The target was a DUF3194 domain-containing protein from Ignisphaera aggregans, and the binder was an antibody Fv. All structures and binding changes came from computational prediction, with nothing measured.

Target sequence: MKSGKTLNLDLNKIHVDDLAQLTHIIEDEIVKYLNEVLGPRLTDCNITIGAEIKGEELVISVDVEVKAYFTDNVSLEAMLDSALRRAFDVVERHLTRYRISSEHVADSSKSSNSNSR

Starting design: VH: DVQLQESGPSLVKPSQTLSLTCSVTGDSISRFQWSWIRKFPGNRLEYMGYVTQVGTAYYNPSLKSRISITRDTSKNQYYLDLNSVTTEDTATYYCANINPDYWGQGTLVTVSA VL: DIVLTQSPATLSVTPGNSVSLSCRASQSVGSYLHWYQQKSHESPRLLIKAASTRASGIPSRFSGSGSGTDFTLSINSVETEDFGMYFCQQILSRNVTFGGGTKLEIK

This is the structural model for those sequences.
């Protein structure tokens, strides 16, 4: 899943520990969503997340590999897309605490993400 | 190469909390999902629940008000707490991964006055 | 809850003969069914996953078939080491359930 948004963020407020927290939030939401759909059928879930600031952007990369008991798939891609969308909705709400104060319009970074099976 | 070992009391009184530990070696508990399963006298098996790689737990609805599954990643252990036990909770308790292809040896817990 | 009914409760067999064990679900579970073996004083051992796929290290004399509500574990040419309890387990719902088991014993 690829997505870019302009969030008017003050990137100077975002530190290494904050980036690590964002990666944990994303992992938590993905694992929760996948268990809601698959439950005990979910046998392995490898999630690799990178979060970094590139110039004026906050870039988040997500790779997800899923193994489950069974091949009767409704759509693993749709399921993974939904998991990522939910995770990024949570991240976006978390990022509101880093928004630029109202009286100064600044060039803001946006988040982007990727999905891999 | 992954090994699981249950530990805890073998005798618990009614109305108390049964608390068990699963110690995992050979891999990190943060990589996989881990379950508790019990076998009653008479050979009936019951799936109790599991904890995910991020610490969220899911429980058998029949136990939901009494059960807690938690973990401590620094000790590579996960835990079962079963509240308000009765003699009907007498069983052999197993920890296992969610696959499951790794099982502990099992520990018999007797609930008796 | 999804009830799994295993039959027969006990099956006596002479080593070398073949047997079939039945598991019937109270509602469809698709192919989301596992089979386990448990010998005396041992932990359960996964035999067949997802109705028909042998678990790693399981001899080819074990096979699983079925989908929906009717499932079969087949053992071709039973060996003396195969005696013990056999359980089915459905994993369709998060309220996972097991069958009552079939005891395979020497005739």

Numbering runs sequentially along each chain. H: and L: mark the binder's heavy and light chains, and unprefixed residues are the target's.

At the start, CDR-H2 lay along the target helix at E27, D28, V31 and N35. H:Q33 and H:Y50 both hydrogen-bonded to N35, and H:F32 rested against strand residue D44. CDR-H3 and the light chain met the loops carrying P40, R41, Y69 and F70.

## Mutant 1

Honestly, H:Y50F/H:T56S/L:L92F looked like a step backward in predicted binding. Without its hydroxyl, H:F50 in CDR-H2 lost the N35 hydrogen bond and the packing against G39 and P40, a plausible cause. The other two positions had only grazed K32 and R41.

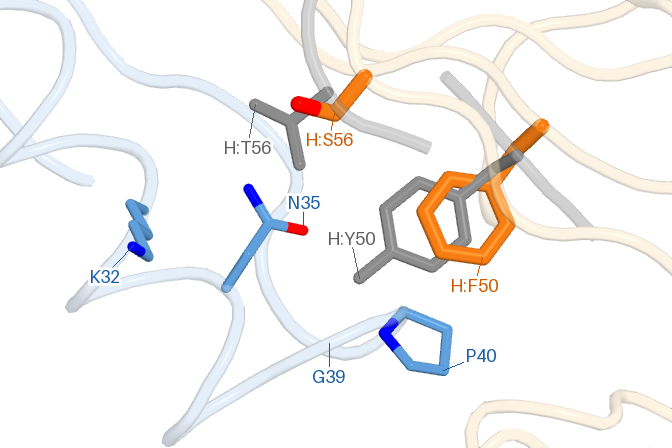
H:Y50F/H:T56S near K32, N35, G39 and P40, with old side chains gray, new ones orange and target residues blue. Throughout, dashed lines are the polar contacts of just the one model drawn; the description keeps to bonds found in a majority of the models.

## Mutant 2

The predicted verdict on H:Y50V/L:Y32F/L:S93G was reduced binding. The short H:V50 no longer held the target. In CDR-L1, L:F32 kept its ring contacts and added T71, but could not hydrogen-bond to R41. Either loss may have mattered, while position L:93 stayed marginal.

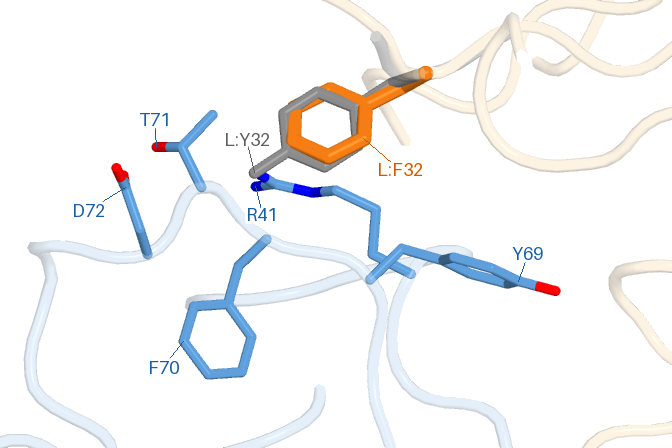
L:Y32F with R41, Y69, F70, T71 and D72.

## Mutant 3

Modelled H:F32K/L:R94S. Verdict: loss. H:K32 in CDR-H1 added a salt bridge to the acidic D44, but shortening L:R94 in CDR-L3 gave up most of its contact with P40. H:Q53 also slipped off V31. These losses may have outweighed the charge pair.

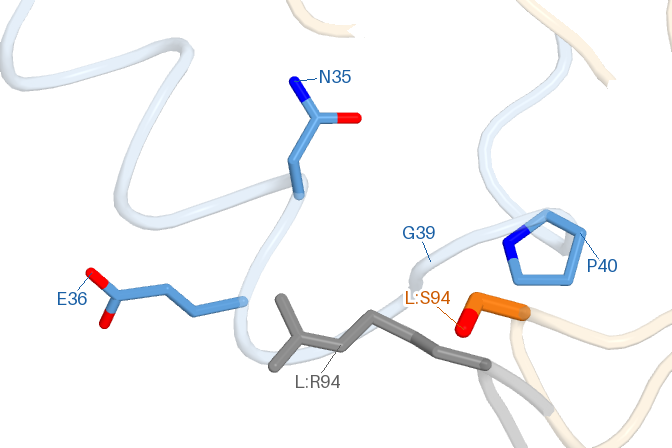
L:R94S with N35, E36, G39 and P40.

## Mutant 4

H:R31I/H:F32K/H:I98V looked like an improvement in predicted binding and became the current lead. The D44 salt bridge returned, this time with L:R94 intact. Whereas H:R31 had only brushed D44, H:I31 lay against N46 and made a backbone-to-backbone hydrogen bond with C45. H:V98 in CDR-H3 kept the P40 contact. A closer fit along the strand probably helped, though no single mutation could be credited.

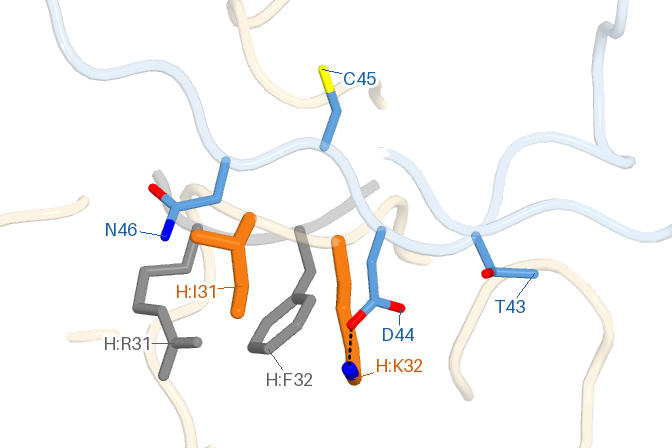
H:R31I/H:F32K with T43, D44, C45 and N46.

## Mutant 5

The verdict on L:I91L/L:S93N was improved predicted binding, and both mutations were carried forward. L:L91 in CDR-L3 kept R41 and traded Y69 for P40 and F70, so its different branching may have suited the space between the target loops. L:N93, like the serine, only skimmed P40.

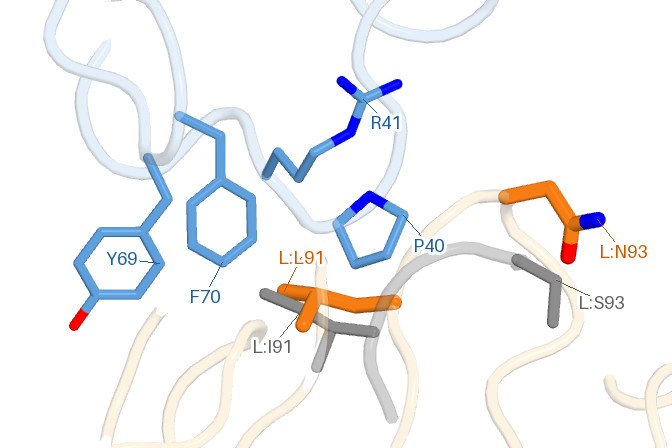
L:I91L/L:S93N with P40, R41, Y69 and F70.

## Mutant 6

Modelled H:K32L/H:N99S. Verdict: loss. Leucine still touched D44 but could not pair with its charge, and neighboring H:I31 lost C45 and N46. In CDR-H3, the smaller H:S99 gave up a hydrogen bond to the P40 backbone and most of its Y69 contact. Two parts of the interface had thus loosened together.

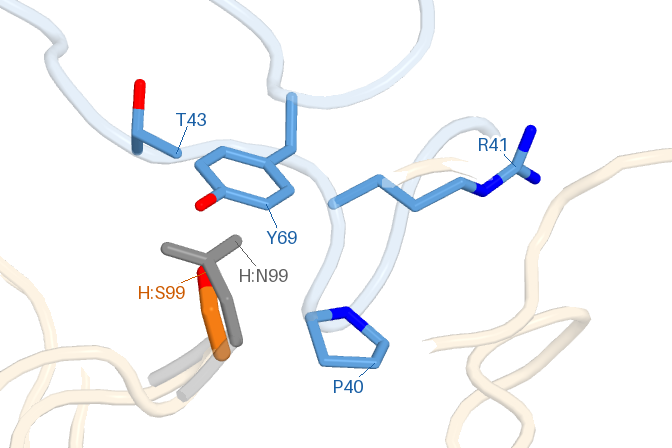
H:N99S with P40, R41, T43 and Y69.

## Mutant 7

H:Y50F/H:N99R looked like a step backward in the prediction. H:F50 again lacked the N35 hydrogen bond, although it kept P40. H:R99 exchanged the P40 backbone bond for one to Y69, while H:D101 lost its own bond to Y69. The arginine seemed to replace an existing interaction rather than add one.

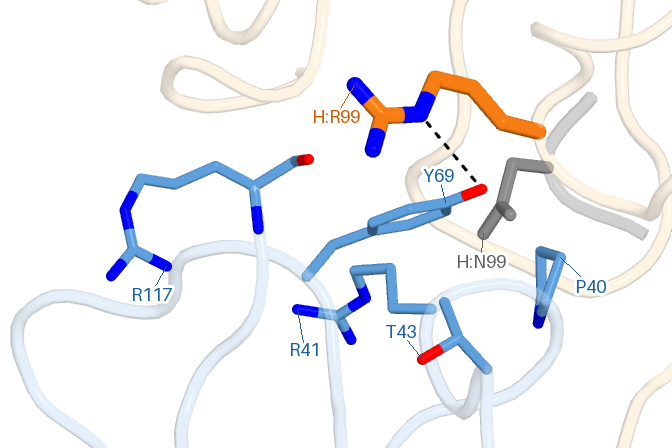
H:N99R with P40, R41, T43, Y69 and R117.

## Mutant 8

The computed verdict on H:I31R/H:V54I was reduced binding. The restored arginine kept the C45 backbone bond, which therefore did not require isoleucine, but lost N46. H:I54 lost E27, and H:Y50 and H:Y58 lost their interactions with N35. The extra bulk may have shifted CDR-H2 along the helix.

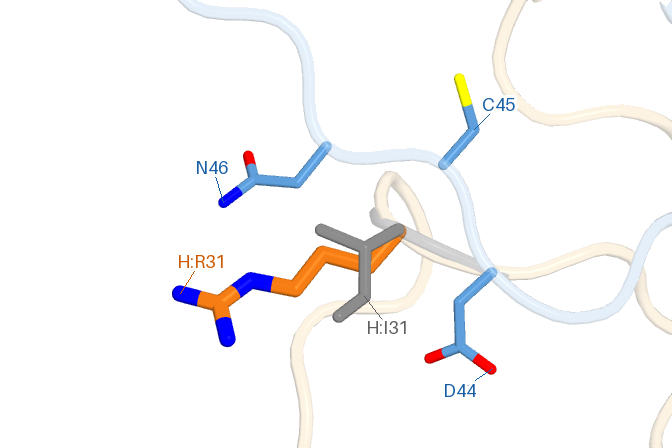
H:I31R with D44, C45 and N46.

## Mutant 9

Modelled H:I31L/L:Y32L/L:L91R. Verdict: large loss. H:L31 made no lasting contact with the strand. L:L32, lacking both ring and hydroxyl, left R41 and F70 for Y69. L:R91 bonded to the P40 backbone as H:N99 lost that bond, and it also left R41, perhaps through repulsion between like charges.

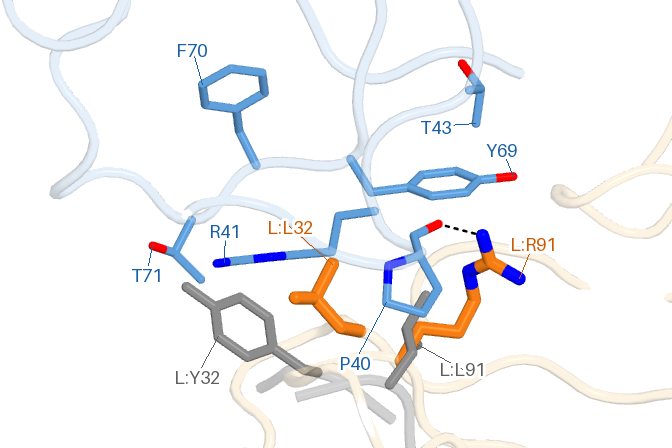
L:L91R/L:Y32L with P40, R41, T43, Y69, F70 and T71.

## Mutant 10

Honestly, H:Y58R/H:D101E/L:L91M looked like a setback for predicted binding. H:R58 abandoned the N35 contact the tyrosine had made, and H:Q33 and H:Y50 lost their bonds to N35. The longer H:E101 no longer hydrogen-bonded to Y69, and the flexible L:M91 retained only P40, leaving R41 and F70. The damage was too widespread to assign to one mutation.

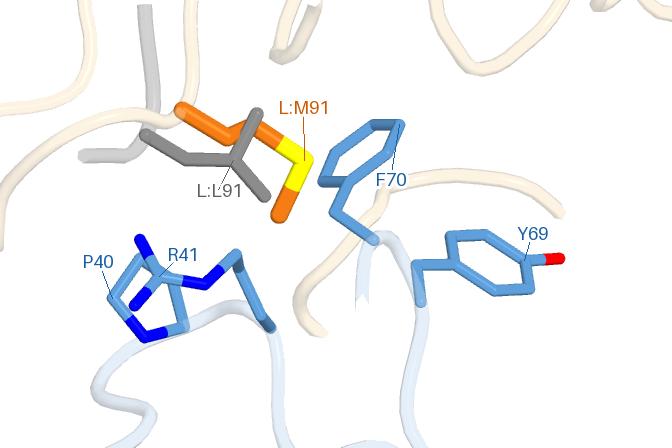
L:L91M with P40, R41, Y69 and F70.

## Mutant 11

The verdict on H:Q33H/L:S31Y was sharply reduced predicted binding. The glutamine in CDR-H1 had bridged N35 and the L42 backbone with hydrogen bonds. Histidine still touched L42 but made neither bond, probably because its rigid ring could not match the amide's geometry. L:Y31, like the serine, only brushed F70.

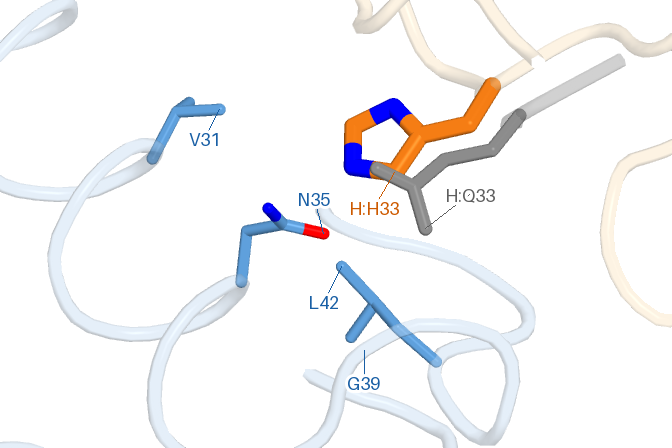
H:Q33H with V31, N35, G39 and L42.

## Mutant 12

Modelled H:Y58S/H:N99D. Verdict: neutral, so the current lead stayed. H:S58 left N35, and H:D99 hydrogen-bonded to Y69 instead of the P40 backbone. H:Q33 and H:Y50 lost their N35 bonds, while H:T52 gained N35 and H:V98 gained T43. The contacts did not clearly explain the tie, which cautioned against blaming earlier losses on the N35 bonds alone.

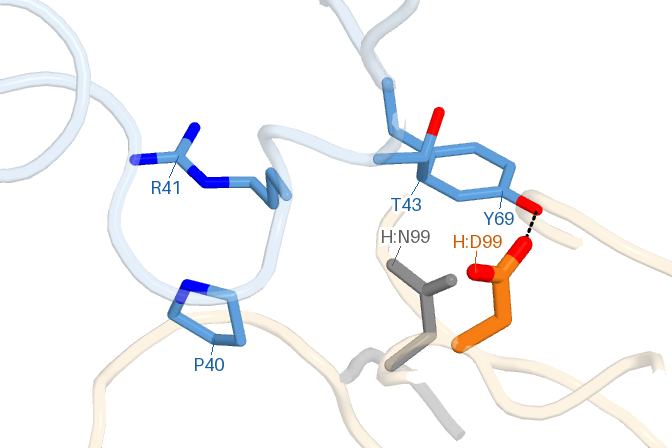
H:N99D with P40, R41, T43 and Y69.

## Mutant 13

H:Q33Y/L:R94K looked like a large step backward in predicted binding. The complex could not be placed reliably, so its new contacts were unknown. In the current lead, L:R94 only skirted the target, whereas H:Q33 sat between N35 and L42. Crowding by the bulky tyrosine was the likelier cause, though unproven.

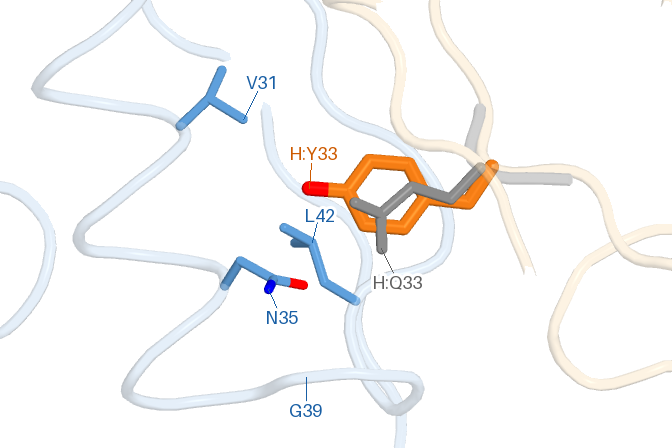
H:Q33Y with V31, N35, G39 and L42.

## Mutant 14

The predicted verdict on H:Q53M/L:L91F was improved binding, making this the current lead. In CDR-H2, glutamine had touched only C45, but the nonpolar, flexible methionine reached V31, L42, D44 and C45, spanning helix and strand. L:F91 kept P40 and R41 and swapped F70 for Y69, as L:Y32 and L:A50 also moved from F70 to Y69. Better nonpolar packing at both sites may have contributed.

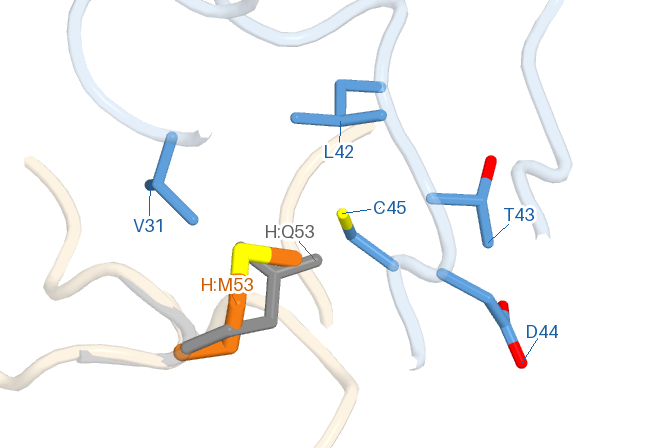
H:Q53M with V31, L42, T43, D44 and C45.

## Mutant 15

Modelled H:T52I/L:F91L. Verdict: loss. H:I52 kept V31 and added N35. With leucine back at L:91, that position, L:Y32 and L:A50 all lost Y69, and the L:L92 backbone lost its hydrogen bond to R41. This suggested that the phenyl ring helped organize the light-chain contacts, although a cost from H:I52 could not be excluded.

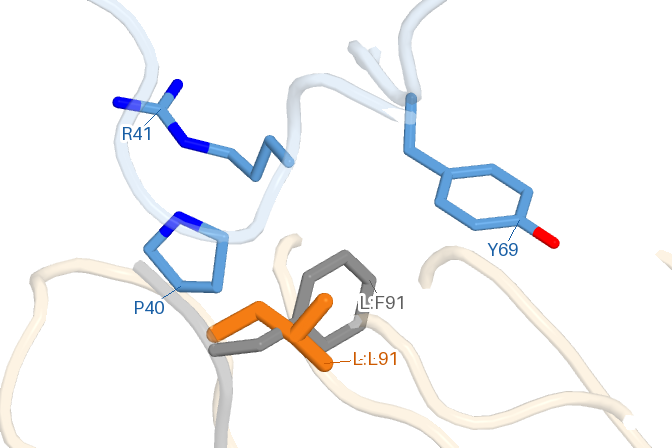
L:F91L with P40, R41 and Y69.

## The final design and its target

Mutant 14 was the best overall, with a confidently modelled interface and far better predicted binding than the start. It carried H:R31I/H:F32K/H:Q53M/H:I98V/L:I91F/L:S93N.

Final design: VH: DVQLQESGPSLVKPSQTLSLTCSVTGDSISIKQWSWIRKFPGNRLEYMGYVTMVGTAYYNPSLKSRISITRDTSKNQYYLDLNSVTTEDTATYYCANVNPDYWGQGTLVTVSA VL: DIVLTQSPATLSVTPGNSVSLSCRASQSVGSYLHWYQQKSHESPRLLIKAASTRASGIPSRFSGSGSGTDFTLSINSVETEDFGMYFCQQFLNRNVTFGGGTKLEIK

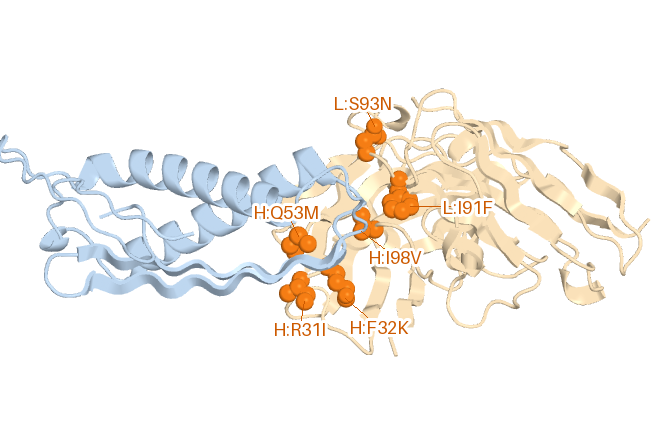
The final complex, with the target pale blue, the binder pale orange and side chains differing from the start as orange spheres.

Along the target's strand, the predictions favored isoleucine at H:31 against N46, a positive lysine at H:32 opposite D44, and methionine at H:53 reaching across to V31. Around N35, they favored the amide of H:Q33, which also bonded to the G39 and L42 backbone, and the hydroxyl-bearing ring of H:Y50.

At the P40, R41 and Y69 loops, they favored aromatics, with phenylalanine at L:91 and a hydrogen-bonding tyrosine at L:32. Compact side chains in CDR-H3 completed the site: H:V98 against P40, and the polar H:N99 and H:D101 beside Y69.

The clearest things to avoid were rings at H:33 and the combination of leucine at H:31 and L:32 with arginine at L:91. Every mutant lacking the hydroxyl at H:50 or L:32 also had weaker predicted binding. Since mutations always came in groups, each single-residue preference remained an inference.